The target is a DNA-binding XRE family transcriptional regulator from Bacteroidota.

Target sequence: MLFSEKIKQLREERSMPQRLPAAELEIDTATYCKIERGDRRAKRNQVTTLSKIFKVNEEELVVLWLADQIMTLVENDKQVAAKALEIVKQNV

Starting nanobody, numbered sequentially along the chain: EVQLVESGGGLVQPGGSLTLSCAASGSVTSNDDMAWYRQAPGKKRELVAGIGFFDMTTYADSVKGRFTISRDNAKNSVYLQMNSLRAEDTAVYYCAVYTYARPFKYHWGQGTLVTVSS

The predicted pose of the binder on its target:
Amino acid sequence: MLFSEKIKQLREERSMPQRLPAAELEIDTATYCKIERGDRRAKRNQVTTLSKIFKVNEEELVVLWLADQIMTLVENDKQVAAKALEIVKQNV
Amino acid sequence: EVQLVESGGGLVQPGGSLTLSCAASGSVTSNDDMAWYRQAPGKKRELVAGIGFFDMTTYADSVKGRFTISRDNAKNSVYLQMNSLRAEDTAVYYCAVYTYARPFKYHWGQGTLVTVSS
């Protein structure tokens, strides 16, 4: 998962233990760990909070968070996914 | 596969300037993140500057206002303009690319040494 790998990278680069972002998100460390592994999807407001914690542009994280969701949505229809995405790209 | 070739390192006096360059080849696109990291002896590798989506940049606090990251997507190259160099900037500087095509991972250059000394 692109988002999960990115937030893990950002946290590790800052030598930050998982309990710090977990506390800021008001969730337990086990739940944060699931988000970082990609086993749980962060809520949209949690993405905003993570951007503040890691001092990165929120848009960088939102791109990855959306990309993960889109990849999951099309995973079983890969043969036609590219066509669908081109139609979407033209209308967003 | 991604190959990264750094250049531009060397010996420079305090207050001097240097431009680092990194040419990326292989499976690299304009969607990929590009960055400069550095590692001084006995210290952890640290992010110096990154450039990502929408050409948004990130800088370590210690280099803000002195260093500028940029990239040329036509050449798949990333640059670090280093001004007002200080002794504490002495390190091996690594070019890094994070690819958003599978596999999603960092690719690293071999590093280029920057020495700031009188």

All structures and effects on binding described here are predicted by computation, and none has been measured.

## Variant 1: Y98F

Y98F is expected to reduce affinity relative to the starting design, which remains the incumbent. Binder Tyr98, in CDR3, hydrogen-bonds to target Glu5. Phenylalanine lacks only the hydroxyl, yet the variant cannot be placed reliably on the target, suggesting that this polar tip matters.

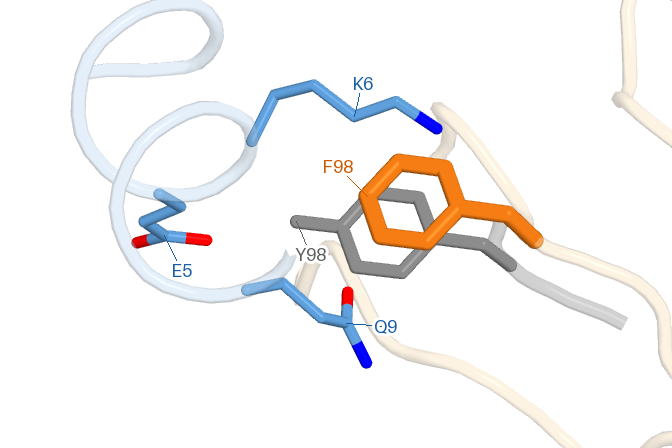
Y98F, with the old side chain in gray, the new one in orange, and target Glu5, Lys6 and Gln9 in blue. The close-ups each come from a single predicted structure, whose polar contacts are dashed; some don't hold up in repeat predictions, and the text doesn't count them.

## Variant 2: F104H

F104H leaves predicted affinity about the same and is not kept. Both rings rest against target Leu2, so this CDR3 contact appears to tolerate a smaller, more polar side chain.

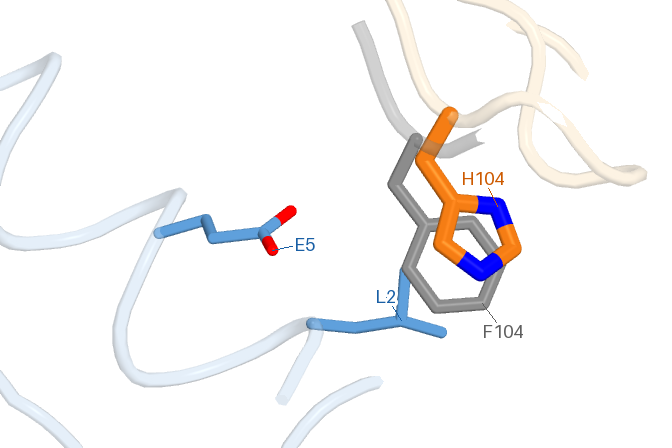
F104H with target Leu2 and Glu5.

## Variant 3: Y98E

Y98E is expected to reduce affinity. No dependable binding pose emerges, but one plausible cause is that a negative charge replaces the hydrogen-bond donor facing acidic target Glu5.

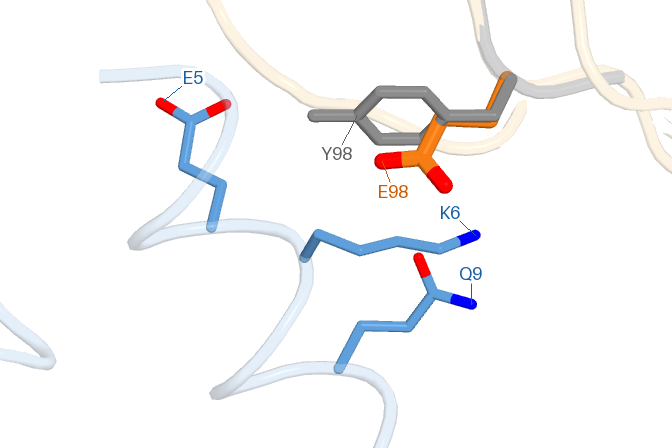
Y98E overlaid on the incumbent's pose, with target Glu5, Lys6 and Gln9.

## Variant 4: D33Y

Reduced affinity is expected from D33Y. Binder Asp33, in CDR1, forms a salt bridge with target Lys6, although it also lies near the like charge of target Glu60. The variant's pose is uncertain, but losing the bridge and adding bulk probably outweigh any relief from repulsion.

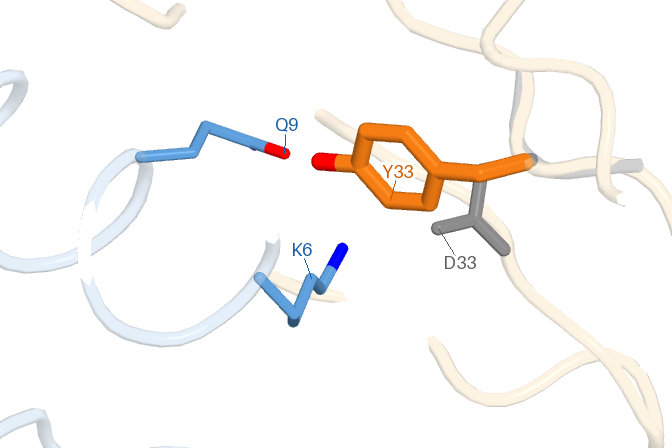
D33Y overlaid on the incumbent's pose, with target Lys6 and Gln9.

## Variant 5: F53V+Y98P

F53V+Y98P is expected to reduce affinity, and it yields no reliable complex. Binder Phe53, in CDR2, lies against target Glu60, Val63 and Leu64, a patch valine may be too small to cover. Proline removes the hydroxyl that bonds to target Glu5 and may distort CDR3. Either change could be responsible.

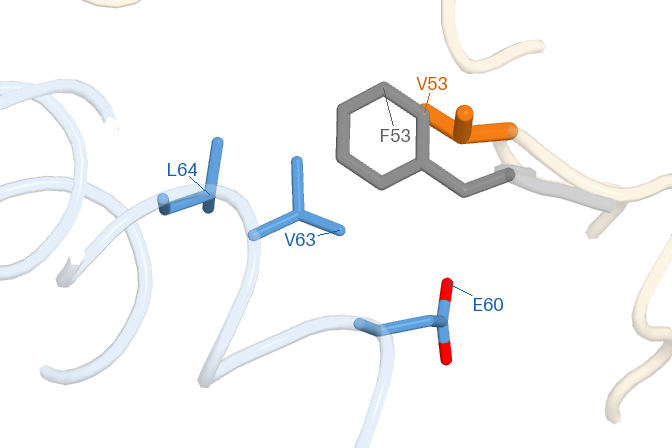
F53V overlaid on the incumbent's pose, with target Glu60, Val63 and Leu64.

## Variant 6: Y106T

With Y106T, expected affinity is essentially unchanged, and the incumbent stays. Binder Tyr106, in CDR3, touches and hydrogen-bonds to target Gln9, whereas threonine makes no consistent contact. These interactions seem to bring little net benefit.

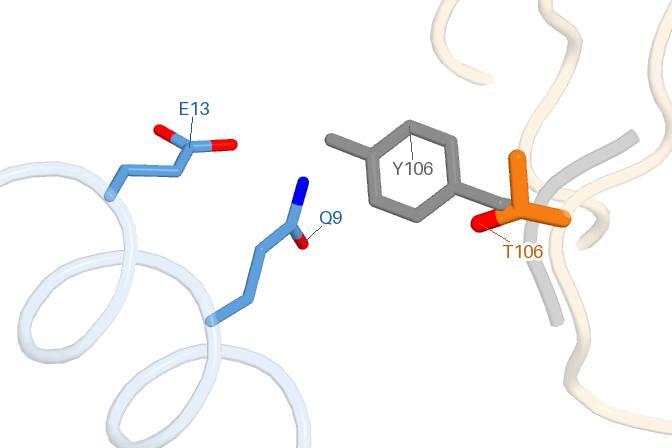
Y106T with target Gln9 and Glu13.

## Variant 7: F54L+M56S

F54L+M56S is expected to enhance affinity greatly and becomes the incumbent. In CDR2, Phe54 lies against target Glu59 and Val63, while Leu54 contacts Glu59 and Glu60 and hydrogen-bonds to the latter through its backbone. Ser56 retains methionine's contact with target Asn57 and adds a hydrogen bond to Glu60.

Elsewhere in the binder, the Phe53 backbone also bonds to target Glu60, Tyr100 gains packing and a hydrogen bond with target Lys6, and Tyr98 loses its bond to target Glu5. The smaller side chains may let CDR2 settle around the Glu60 carboxylate, though this variant cannot separate their contributions.

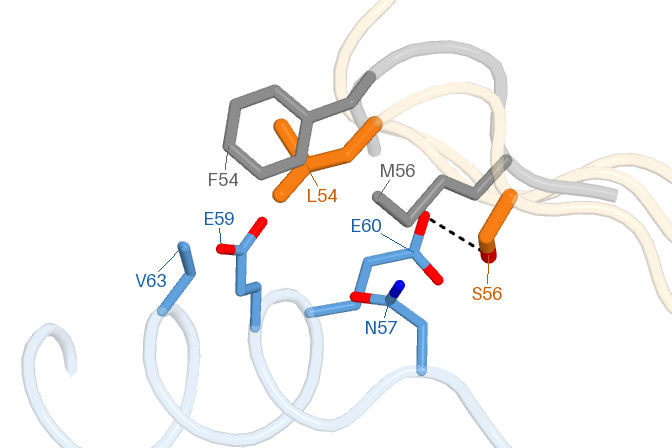
F54L+M56S with target Asn57, Glu59, Glu60 and Val63.

## Variant 8: T58Y+Y98S

Against the new incumbent, T58Y+Y98S is expected to reduce affinity. In CDR2, Thr58 only grazes target Lys55, while Tyr58 rests on target Val56. Ser98 trades tyrosine's light contacts with target Glu5, Lys6 and Gln9 for a hydrogen bond to Gln9, and binder Leu47 meets target Glu13.

However, binder Tyr100 stops packing against target Lys6, and binder Arg102 approaches the like charge of target Lys78. These costs may outweigh the added contacts, but neither change can be singled out.

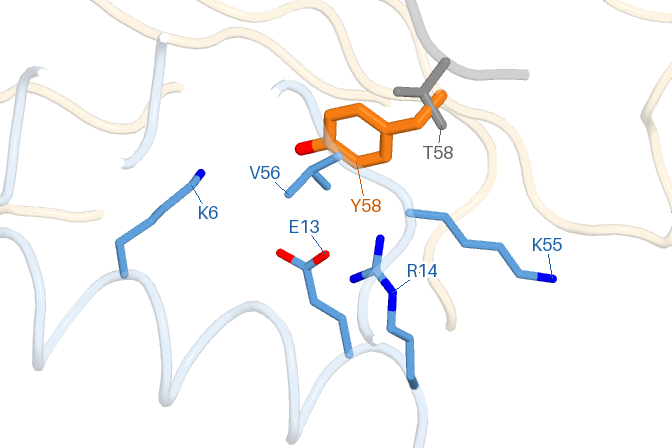
T58Y with target Lys6, Glu13, Arg14, Lys55 and Val56.

## Variant 9: Y106F

Y106F is expected to enhance affinity and is carried forward. The ring still lies against target Gln9, but the hydrogen bond is gone. Given the neutral result with threonine, the ring may help while the hydroxyl costs more to strip of water than its bond repays.

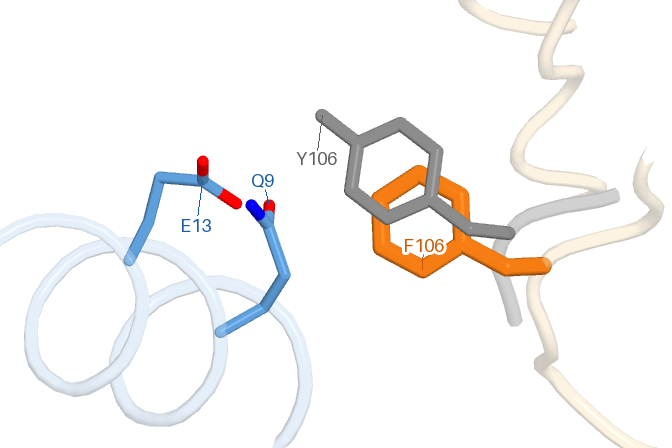
Y106F with target Gln9 and Glu13.

## Variant 10: D55N

D55N has no appreciable effect on predicted affinity and is set aside. Both residues at this CDR2 position only brush target Glu60, which may explain why removing the negative charge matters little.

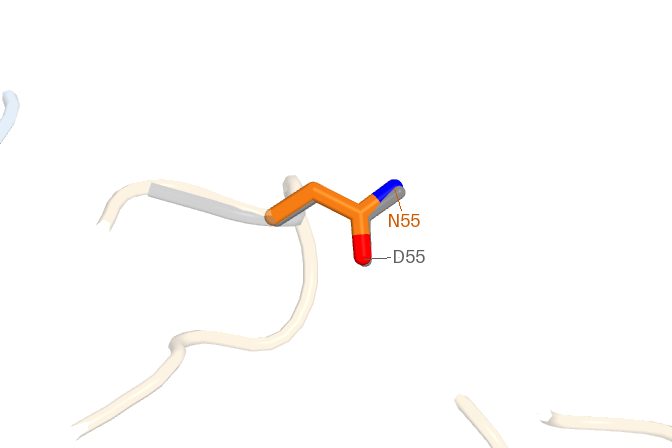
D55N, with no target residue near enough to be drawn.

## Variant 11: D55G

D55G is expected to leave affinity much as it is, so Asp55 stays. Glycine keeps the same marginal contact with target Glu60, suggesting that the side chain is dispensable.

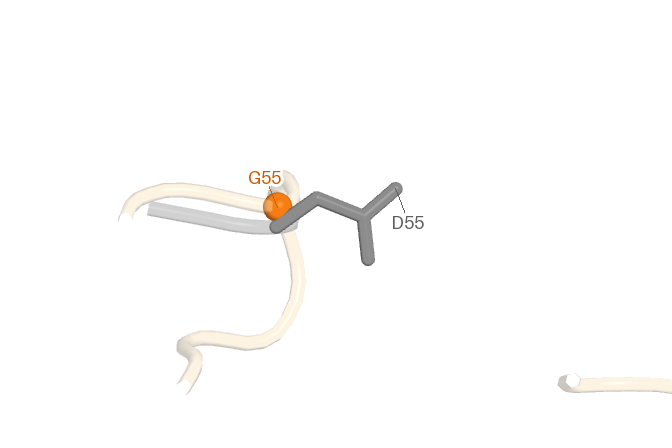
D55G, with no target residue within drawing range.

## Variant 12: F53K+F104Y

A large reduction in affinity is expected for F53K+F104Y, whose pose is unresolved. In the incumbent, Phe53 covers target Glu60, Val63 and Leu64 and bonds to Glu60 through its backbone, while Phe104 contacts target Met1, Leu2 and Glu5. Lysine would bring charge to a partly hydrophobic patch, and tyrosine's hydroxyl may fit poorly, but their separate effects are unknown.

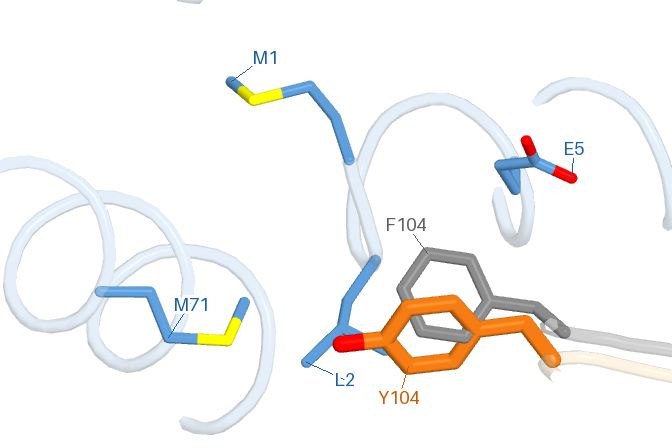
F104Y overlaid on the incumbent's pose, with target Met1, Leu2, Glu5 and Met71.

## Variant 13: L54F

L54F, which restores the starting residue, is expected to reduce affinity sharply. Phenylalanine returns to target Glu59 and Val63, giving up leucine's packing and backbone bond with Glu60. Binder Tyr100 also loses its bond to target Lys6, and binder Phe104 its contact with target Glu5. Because Ser56 is still present, this comparison isolates a contribution from Leu54.

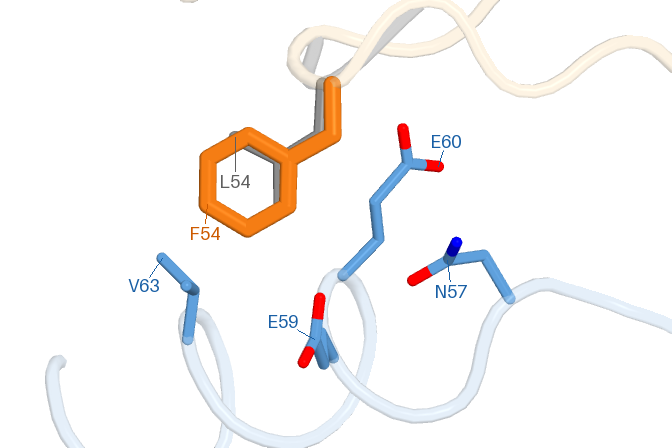
L54F with target Asn57, Glu59, Glu60 and Val63.

## Variant 14: G52N

G52N is expected to reduce affinity substantially. Gly52, in CDR2, scarcely reaches target Glu60, whereas asparagine packs against it and forms a hydrogen bond. The binder shifts, however: Phe53 and Leu54 lose their backbone bonds to Glu60, and Ser56 stops packing against target Asn57. Glycine probably leaves room that the loop needs to seat the carboxylate.

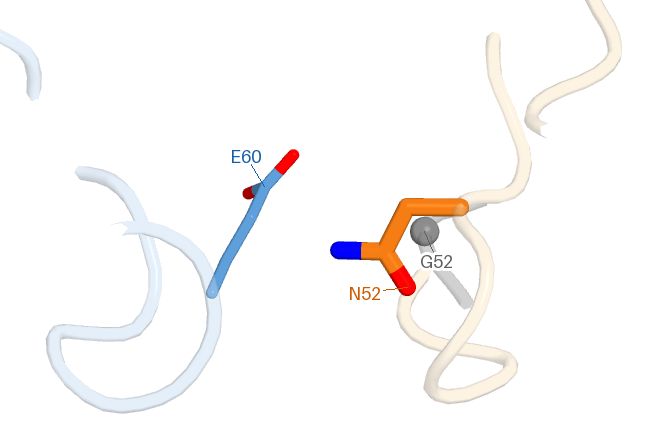
G52N with target Glu60.

## Variant 15: L54N

For L54N, the expected result is greatly reduced affinity. Leu54 contacts target Glu59 and Glu60, but no trustworthy pose is obtained with asparagine. As the two residues are similar in size, leucine's nonpolar character or shape seems to matter too.

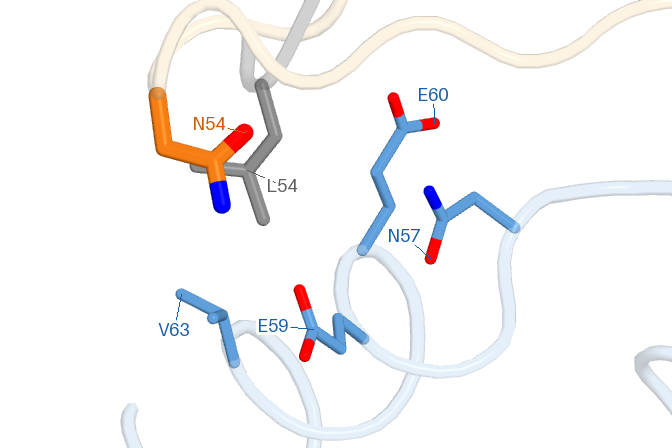
L54N with target Asn57, Glu59, Glu60 and Val63.

## Variant 16: P103G

P103G is expected to enhance affinity and is adopted. Pro103, in CDR3, has no lasting target contact, and glycine only skims target Leu2, so direct contacts do not explain the gain. A freer backbone may instead let the loop rearrange. Binder Tyr98 gains a hydrogen bond to target Gln9, and Phe104 moves from target Leu2 onto Lys6 and Gln9. Meanwhile, binder Tyr100 loses its bond to Lys6, and Phe106 its packing against Gln9.

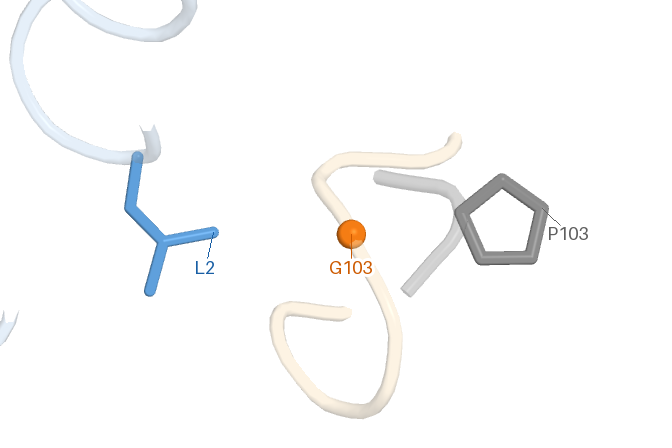
P103G with target Leu2.

## Final design and target preferences

The best design overall carries F54L+M56S+P103G+Y106F. Its interface is modelled with confidence, and together the changes are expected to enhance affinity greatly over the start.

Final sequence: EVQLVESGGGLVQPGGSLTLSCAASGSVTSNDDMAWYRQAPGKKRELVAGIGFLDSTTYADSVKGRFTISRDNAKNSVYLQMNSLRAEDTAVYYCAVYTYARGFKFHWGQGTLVTVSS

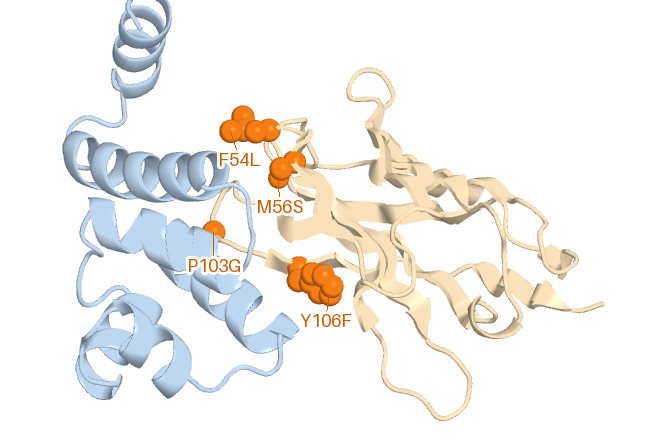
The final complex, with the target in pale blue, the binder in pale orange and the changed side chains as orange spheres.

The predictions favor a CDR2 that holds target Glu60 with backbone hydrogen bonds and a small hydroxyl side chain. This arrangement uses glycine at 52, leucine at 54 and serine at 56, with Phe53 covering target Val63 and Leu64, although positions 53 and 56 are never varied alone.

Along target residues 2 to 13, the predictions favor acidic binder Asp33 opposite Lys6 and the hydroxyl-bearing ring of Tyr98 near Gln9. Binder Phe104 packs here too, with histidine tolerated in the starting design. Flexible Gly103 and nonpolar Phe106 are preferred despite little direct contact in the final model. Binder Tyr100 lies on target Leu2 and Leu64, and framework Tyr37 and Leu47 meet target Glu13, but alternatives at these positions are untested.

Binder position 55 appears permissive. The predictions disfavor asparagine at 52, phenylalanine or asparagine at 54, tyrosine at 33 and the tested replacements of Tyr98. They also argue against adding a side-chain contact at the expense of the backbone bonds to target Glu60.